# Reading a CheW minibinder, mutation by mutation

The target is CheW from Gluconobacter, a coupling protein in bacterial chemotaxis. The site is built mostly from strands, with hydrophobic side chains lying among charged and polar ones.

Target sequence: MSQILIFSSNNQEYSIDIRCVKEIRNWINSTPVPDSSEFLEGIINIRGSVIPLIDFSKKINASGMKHEKKAIIVVEGNNKIISFSVEDVLEILDFEQENLKDFSNLNLNENCSFFEGIINLENRNIFKIDESLFIKDCIHGD

The starting design is an 81-residue minibinder: SERAFEIFVRALRTQIKIMRILNKNGALGPIGEDGRERFETEEGYVIYVPPPEPDDLDFSPEEREEVERLYEELRRIIEEQ

Predicted starting complex, target first:
């Protein structure tokens, strides 16, 4: 039984392992970085540390109805810390690994490299993110 | 420690409930830093208390009462630190 943080962007639900989460807060403006990737919203100062703020919708190249960013999720993995902006944070749930349908049997495009699969819960389909791959891709993207 | 993480997760569950009610009612806006409204654990987890929005919101009486209860719950969890 693992615990996941569920959040939303563009009318889709996504999740990440709660153990990598260090903070959830209201969205705030960031300092733009000149000549940076399209998914880098900017940098923010967290307790004296400067960390990147990633636009999650742009990072996953989301399509669908766009809503205003309302929250920032701060995550840490492999001695790296990043943050990403989302439209809503929904809940923390327990999930069984058996409910995760991995992508190994699906011919998905390259923008799915950090998704482990989809969690099916009743009427919900929730994309599961591999936090280590996500953080690595955000730092080394472009 | 595992105890600090368990407290953090409890606080996050309460914090998320507050943020969702605020967001549903158009009341979750950009909020800057407030030292008394954030607490950092020894392991670097940060508990954030969203400040309340202005009084004249279209909250139902039930949602307003629940938000006030959730704020008190969150502050009690933080005081366990």
């Amino acid at each position: 039984m693992s615990q996941i943080l569920i959040f939303s962007s563009n009318n889709q639900e996504y999740s990440i392992d709660i153990r990598c989460v260090k903070e959830i807060r209201n969205w705030i403006n960031s300092t733009p970085v000149p000549d940076s990737s399209e998914f880098l919203e900017g940098i923010i100062n967290i307790r004296g540390s400067v960390i990147p703020l990633i636009d999650f919708s742009k990072k996953i190249n989301a399509s669908g109805m766009k809503h205003e960013k309302k929250a920032i999720i701060v995550v840490e993995g492999n001695n790296k810390i990043i943050s990403f902006s989302v439209e809503d944070v929904l809940e923390i749930l327990d999930f069984e690994q058996e409910n995760l349908k991995d992508f190994s049997n699906l011919n998905l495009n390259e923008n799915c490299s950090f998704f482990e699969g989809i969690i099916n819960l009743e009427n919900r389909n929730i994309f599961k993110i591999d936090e280590s791959l996500f953080i690595k891709d955000c730092i080394h993207g472009d | 420690s595992e105890r600090a993480f368990e407290i953090f997760v409890r606080a996050l569950r309460t914090q998320i409930k507050i943020m969702r009610i605020l967001n549903k009612n158009g009341a979750l806006g950009p909020i800057g830093e407030d030292g008394r409204e954030r607490f950092e654990t020894e392991e670097g987890y940060v508990i954030y208390v969203p400040p309340p929005e202005p009084d004249d919101l279209d909250f139902s009486p039930e949602e307003r009462e629940e938000v006030e209860r959730l704020y008190e719950e969150l502050r009690r969890i933080i005081e366990e630190q």

The binder's first helix lies across target Ile24, Val89, Leu90 and Ile92, while a loop and two strands meet the stretch from Lys22 to Trp27, along with Arg47. Nothing here is measured in a lab: every structure and outcome is a computed prediction. Each candidate is made from the running best and compared with it.

## 1. What does serine do at position 20?

R20S shortens binder Arg20, a helix residue resting against target Val89 and Leu90. The candidate is predicted to bind worse and is dropped. Serine makes no lasting contact, and the binder's loop lets go of target Lys70 and Trp27. Lost packing may contribute, though the contacts don't establish a cause.

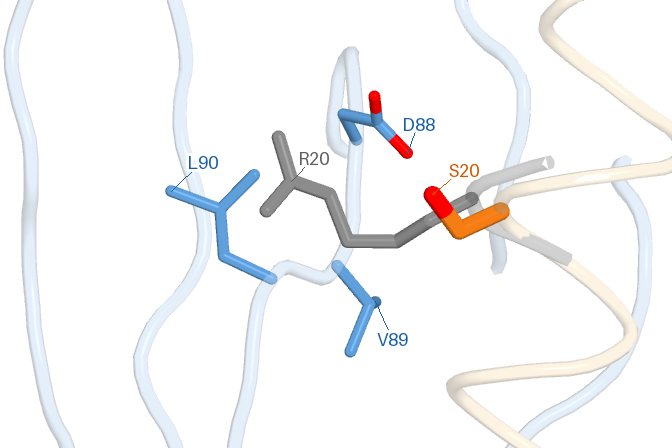
R20S beside target Asp88, Val89 and Leu90, with the old side chain gray, the new one orange and the target's residues blue. The close-ups each come from a single predicted structure, whose polar contacts are dashed; the text goes by what most predictions agree on, which may be fewer bonds.

## 2. Does position 40 need its charge?

Binder Glu40, in the first strand, leans on target Arg47 and forms a salt bridge with it. With E40I, predicted affinity holds steady, and the running best stays. Isoleucine still touches Arg47, suggesting that the charge pairing adds little.

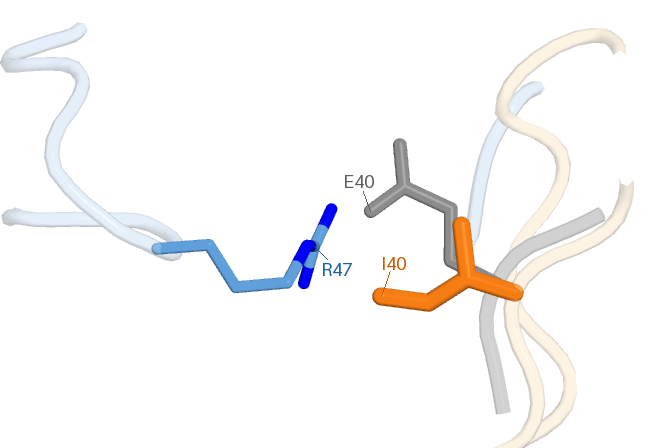
E40I next to target Arg47.

## 3. How do E2D, R20Y and V46T fare together?

In the helix, binder Glu2 pairs with target Arg19, and Arg20 touches target Val89 and Leu90. In the second strand, binder Val46 shares a backbone hydrogen bond with target Lys22 and contacts Glu23.

The predicted effect is negative, so all three are discarded. Thr46 keeps valine's contacts and adds a hydrogen bond to target Arg47, but Asp2 and Tyr20 lose touch with the target. Those losses may outweigh the gain, though no single mutation can be blamed.

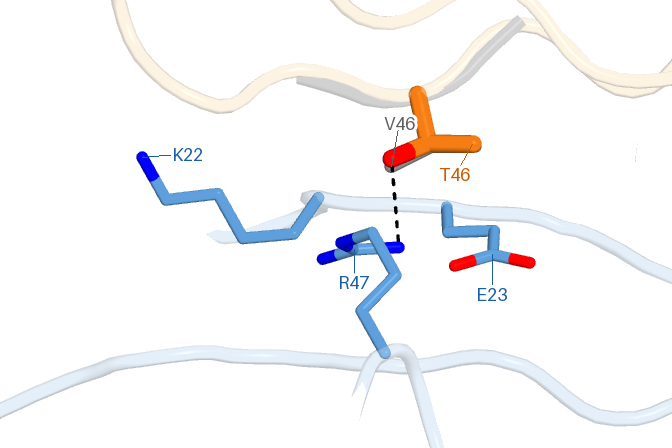
V46T with target Lys22, Glu23 and Arg47.

## 4. What about phenylalanine at position 41?

T41F replaces binder Thr41, a first-strand residue with no regular target contact. Predicted affinity increases, and this becomes the running best.

Phe41 makes no lasting contact either. Elsewhere, binder Arg20 gains a salt bridge to target Asp88, Tyr48 a hydrogen bond to target Glu23, and Met19 a contact with target Arg25, while some other contacts vanish. The ring may help indirectly by settling the binder's fold.

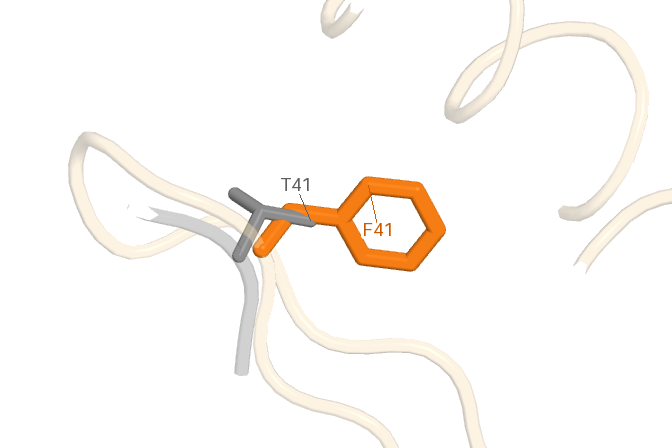
T41F, with no target residue close enough to draw.

## 5. Can leucine stand in for Arg13?

Binder Arg13, in the helix, lies against target Ile92, hydrogen-bonds to its backbone and forms a salt bridge with Asp94. R13L is predicted to bind far worse and is set aside. Leucine keeps the Ile92 contact but can make neither polar bond, which likely explains much of the drop. Binder Phe8 also slips off target Val21 and Lys22.

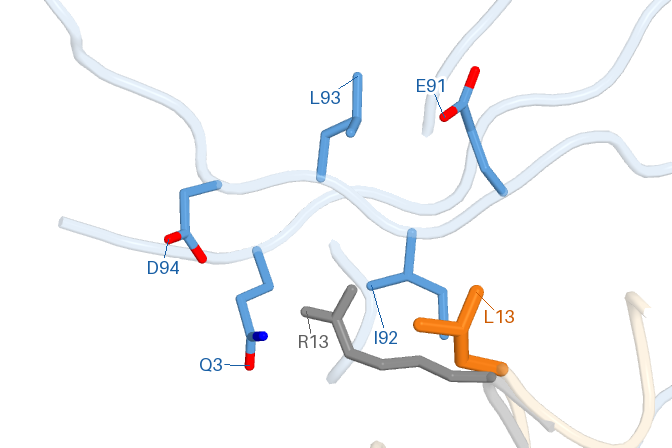
R13L near target Glu91, Ile92 and Asp94.

## 6. Does branching matter at position 16?

I16L swaps isomers in the helix, where binder Ile16 touches target Ile24, Val89 and Ile92. The predicted effect is neutral, and isoleucine stays. Leucine reaches the same residues plus Glu91, so this hydrophobic patch apparently accepts either shape at this size.

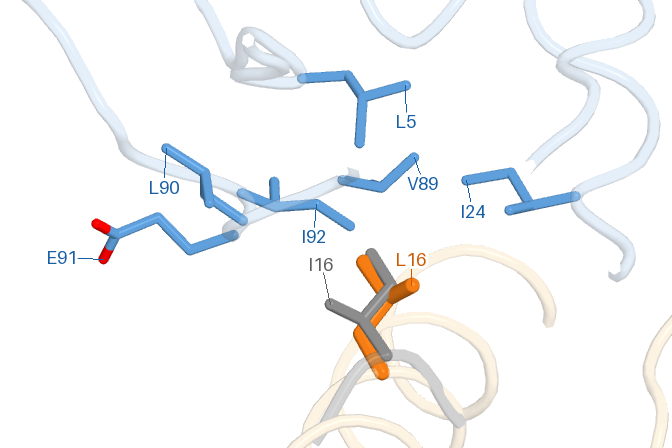
I16L among target Ile24, Val89, Glu91 and Ile92.

## 7. What if the charge at position 20 is reversed?

Binder Arg20 now pairs with target Asp88 and touches Leu90. R20E leaves predicted affinity about the same and is not kept. Glutamate has no stable target contact, so the salt bridge looks dispensable here. Serine also lost contact yet fared worse, in an earlier background, and the contacts don't explain the difference.

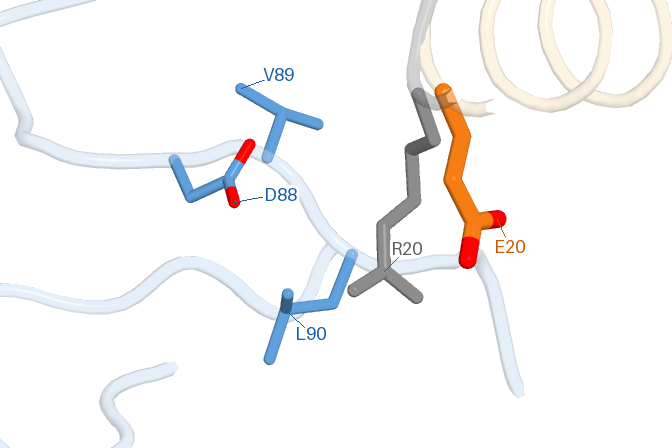
R20E beside target Asp88, Val89 and Leu90.

## 8. What comes of I31Y, E40A and Y45R?

The binder's loop residue Ile31 touches target Asn26, while its strand residues Glu40 and Tyr45 touch target Arg47 and Lys22, respectively. This candidate is predicted to bind about as well, so the running best stands.

Tyr31 meets target Arg25, Ala40 meets Glu23, and Arg45 finds no regular partner. The backbone bond to target Lys22 passes from binder Val46 to Phe41, and binder Glu42 pairs with Arg47. The strands seem able to trade one set of contacts for another.

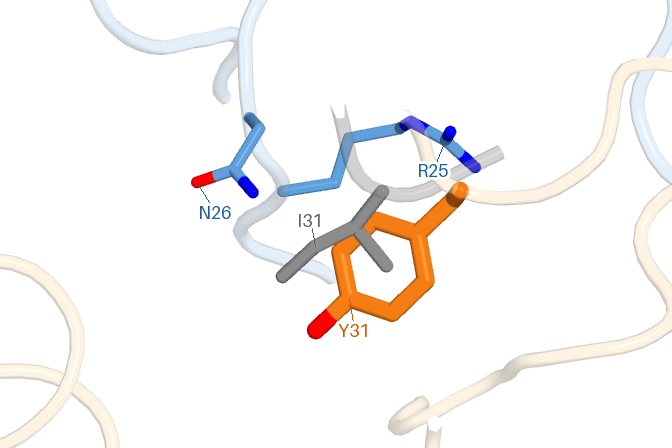
I31Y with target Arg25 and Asn26.

## 9. How does a ring fare at position 46?

V46F enlarges binder Val46, which bonds backbone to backbone with target Lys22 and touches Glu23 and Arg47. Predicted affinity is essentially unchanged, and valine remains. Phenylalanine preserves all these contacts, probably because the backbone bond needs no particular side chain and there is room for the ring.

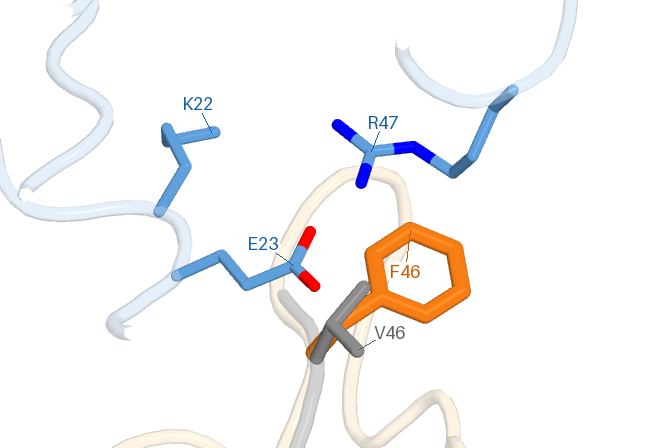
V46F with target Lys22, Glu23 and Arg47.

## 10. What happens with F8L, L12V and E33T?

In the helix, binder Phe8 covers target Val21 and Lys22, and Leu12 covers Ile24 and Ile92. Binder Glu33, in the loop, has no consistent contact at this stage.

The predicted effect is negligible, and none is carried forward. Leu8 loses contact, Val12 retains only Ile92, and Thr33 grazes target Arg25. New contacts may compensate, as binder Phe5 and Val9 reach target Gln3 and binder Ile16 reaches Glu91.

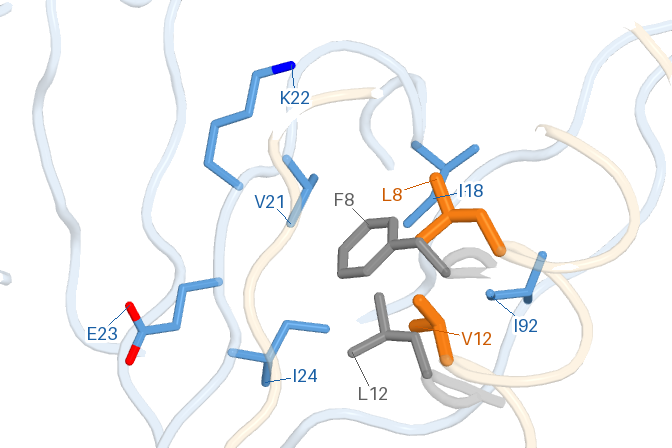
L12V and F8L near target Val21, Lys22, Ile24 and Ile92.

## 11. Can position 28 be polar?

L28Q changes binder Leu28, a loop residue lying against target Asn26. Predicted binding is much the same, and leucine stays. Glutamine holds no target contact, which suggests that leucine's contribution there is small.

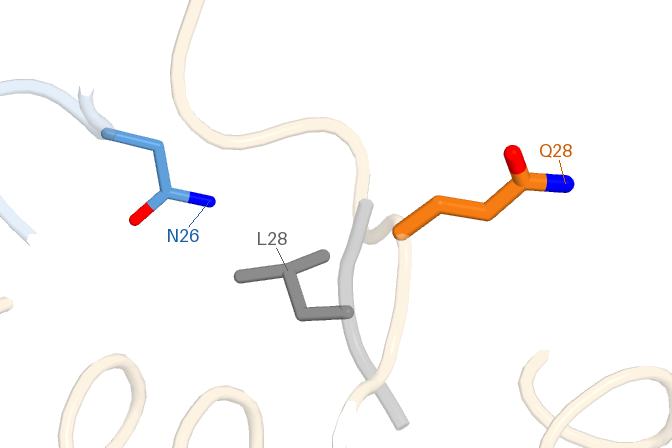
L28Q beside target Asn26.

## 12. What do M19R, P30L and R36E do as a set?

Binder Met19, in the helix, touches target Ile24, Arg25 and Asn26. In the loop, binder Pro30 just brushes target Asn26, Trp27 and Ile28, and Arg36 has no regular partner.

This candidate is predicted to bind better and becomes the running best, joining these mutations to T41F. Binder Arg19 hydrogen-bonds to target Asn26 and the backbone of Lys70. Glu36 bonds to the backbone of target Asn26, while Leu30 stays clear. Binder Asn23 also gains bonds to target Lys70 and Asp88. This polar network plausibly suits the exposed groups here, but the credit cannot be divided.

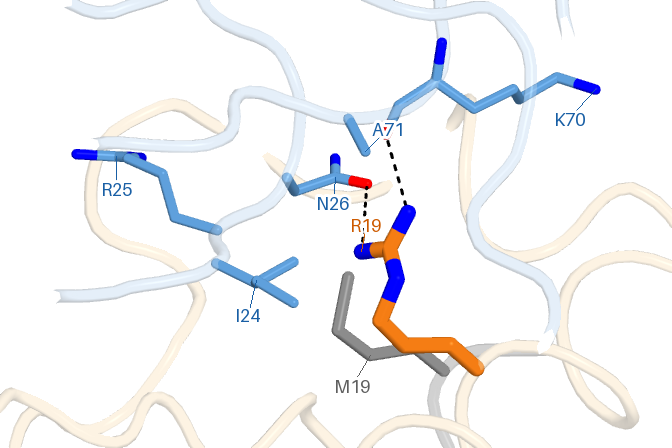
M19R among target Ile24, Arg25, Asn26 and Lys70.

## 13. How does a positive charge fare at position 46?

V46R revisits binder Val46, still bonded to the backbone of target Lys22 and touching Glu23 and Arg47. Predicted affinity hardly moves, so the running best is unchanged. Arginine keeps those contacts and forms a salt bridge with Glu23, but it also sits near the positive Arg47. Attraction and repulsion may cancel.

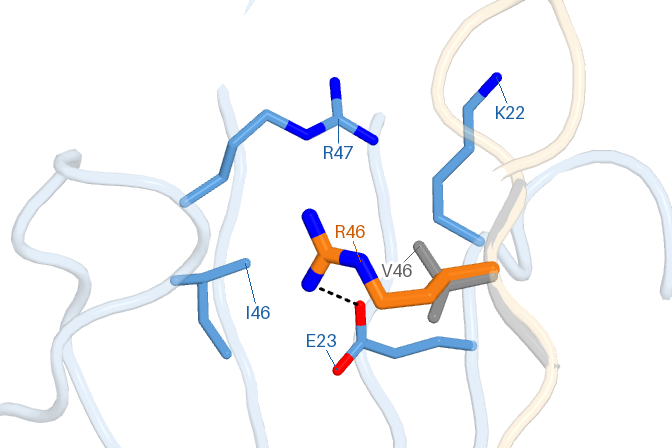
V46R with target Lys22, Glu23 and Arg47.

## 14. What follows from E2F, I16Y and G44D?

Binder Glu2 pairs with target Arg19, and Ile16 sits against target Val89, Leu90 and Ile92. Binder Gly44, in the second strand, only skims target Lys22 and Arg47.

Predicted affinity decreases sharply, and the set is dropped. The complex cannot be modelled reliably, so there are no new contacts to read. Tyrosine could crowd a patch that accepts leucine, or losing glycine could strain the fold, but neither mutation is tested alone.

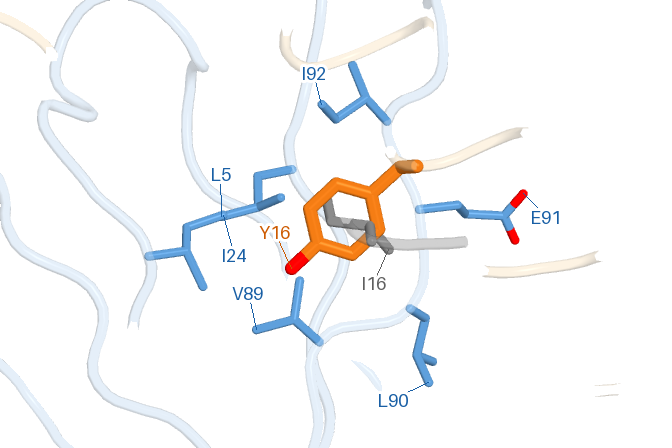
I16Y among target Ile24, Val89, Leu90 and Ile92.

## 15. Where do R19N, E36Q and E40R lead?

Binder Arg19 bonds to target Asn26 and Lys70, Glu36 bonds to the backbone of Asn26, and Glu40 lightly touches target Arg47. The predicted effect is strongly negative, and the running best stays.

Asn19 and Gln36 lose contact, and Arg40 puts a positive charge against target Arg47. The binder shifts, giving up its Phe8 contacts and the bond from its Gln15 to the backbone of target Ile24. Broken hydrogen bonds and repulsion could both contribute.

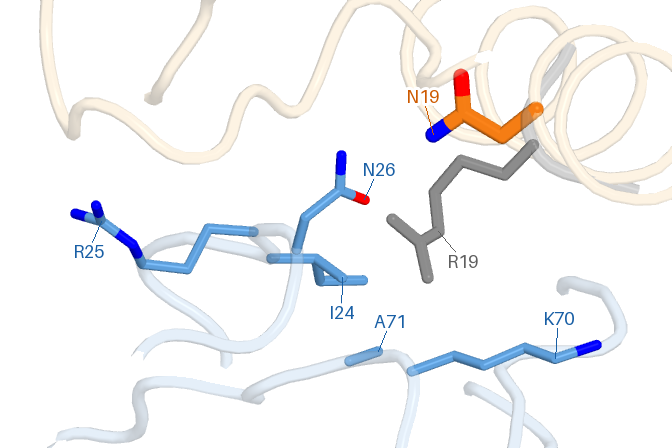
R19N near target Asn26 and Lys70.

## 16. What does glutamine do at position 40?

E40Q removes the charge from binder Glu40, which only grazes target Arg47. The candidate is predicted to bind no better or worse, and is not kept. Glutamine makes the same faint contact, again suggesting that an acid is optional here.

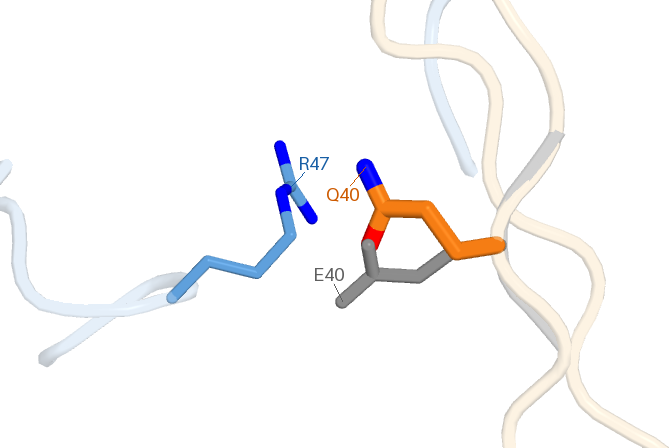
E40Q next to target Arg47.

## 17. How does tryptophan compare at position 8?

F8W enlarges binder Phe8, whose ring rests against target Val21 and Lys22. Predicted affinity decreases, so phenylalanine stays. Tryptophan keeps both contacts, but binder Phe5 loses target Ile18. The larger ring may nudge the start of the helix out of place.

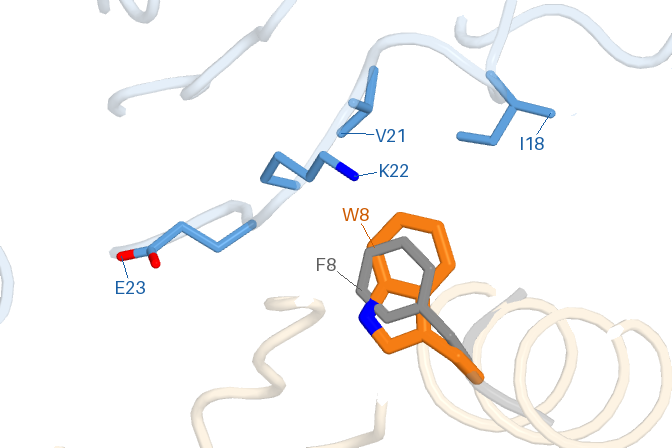
F8W with target Ile18, Val21 and Lys22.

## What this target wants

The best design overall is candidate 12, carrying M19R, P30L, R36E and T41F. It is predicted to bind far better than the start, with a confidently modelled interface.

Final sequence: SERAFEIFVRALRTQIKIRRILNKNGALGLIGEDGEERFEFEEGYVIYVPPPEPDDLDFSPEEREEVERLYEELRRIIEEQ

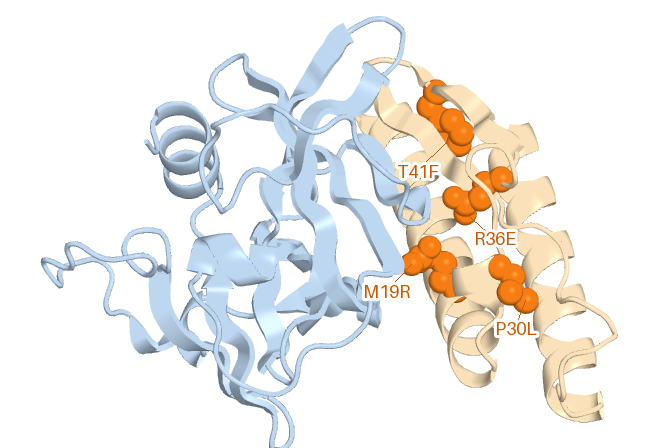
The final complex, with the target pale blue, the binder pale orange and side chains that differ from the start as orange spheres.

The predictions favor a helix whose hydrophobic residues, binder Phe5, Phe8, Leu12 and Ile16, cover the target from Ile18 and Val21 across to Ile24 and Ile92. Position 16 accepts isoleucine or leucine. The clearest single requirement is binder Arg13, which reaches the backbone of target Ile92 and the charge of Asp94.

Around target Asn26 and Lys70, they favor hydrogen bonding from binder Arg19, Asn23 and Glu36, although that evidence comes from grouped mutations. Binder Phe41 appears to help indirectly. Position 46 pairs with the backbone of target Lys22 and tolerates varied side chains, while position 40 needs no acid.

The predictions argue against leucine at 13, tryptophan at 8 and, in the starting background, serine at 20. Tyrosine at 16 and arginine at 40 also deserve caution, though each appears only alongside other mutations.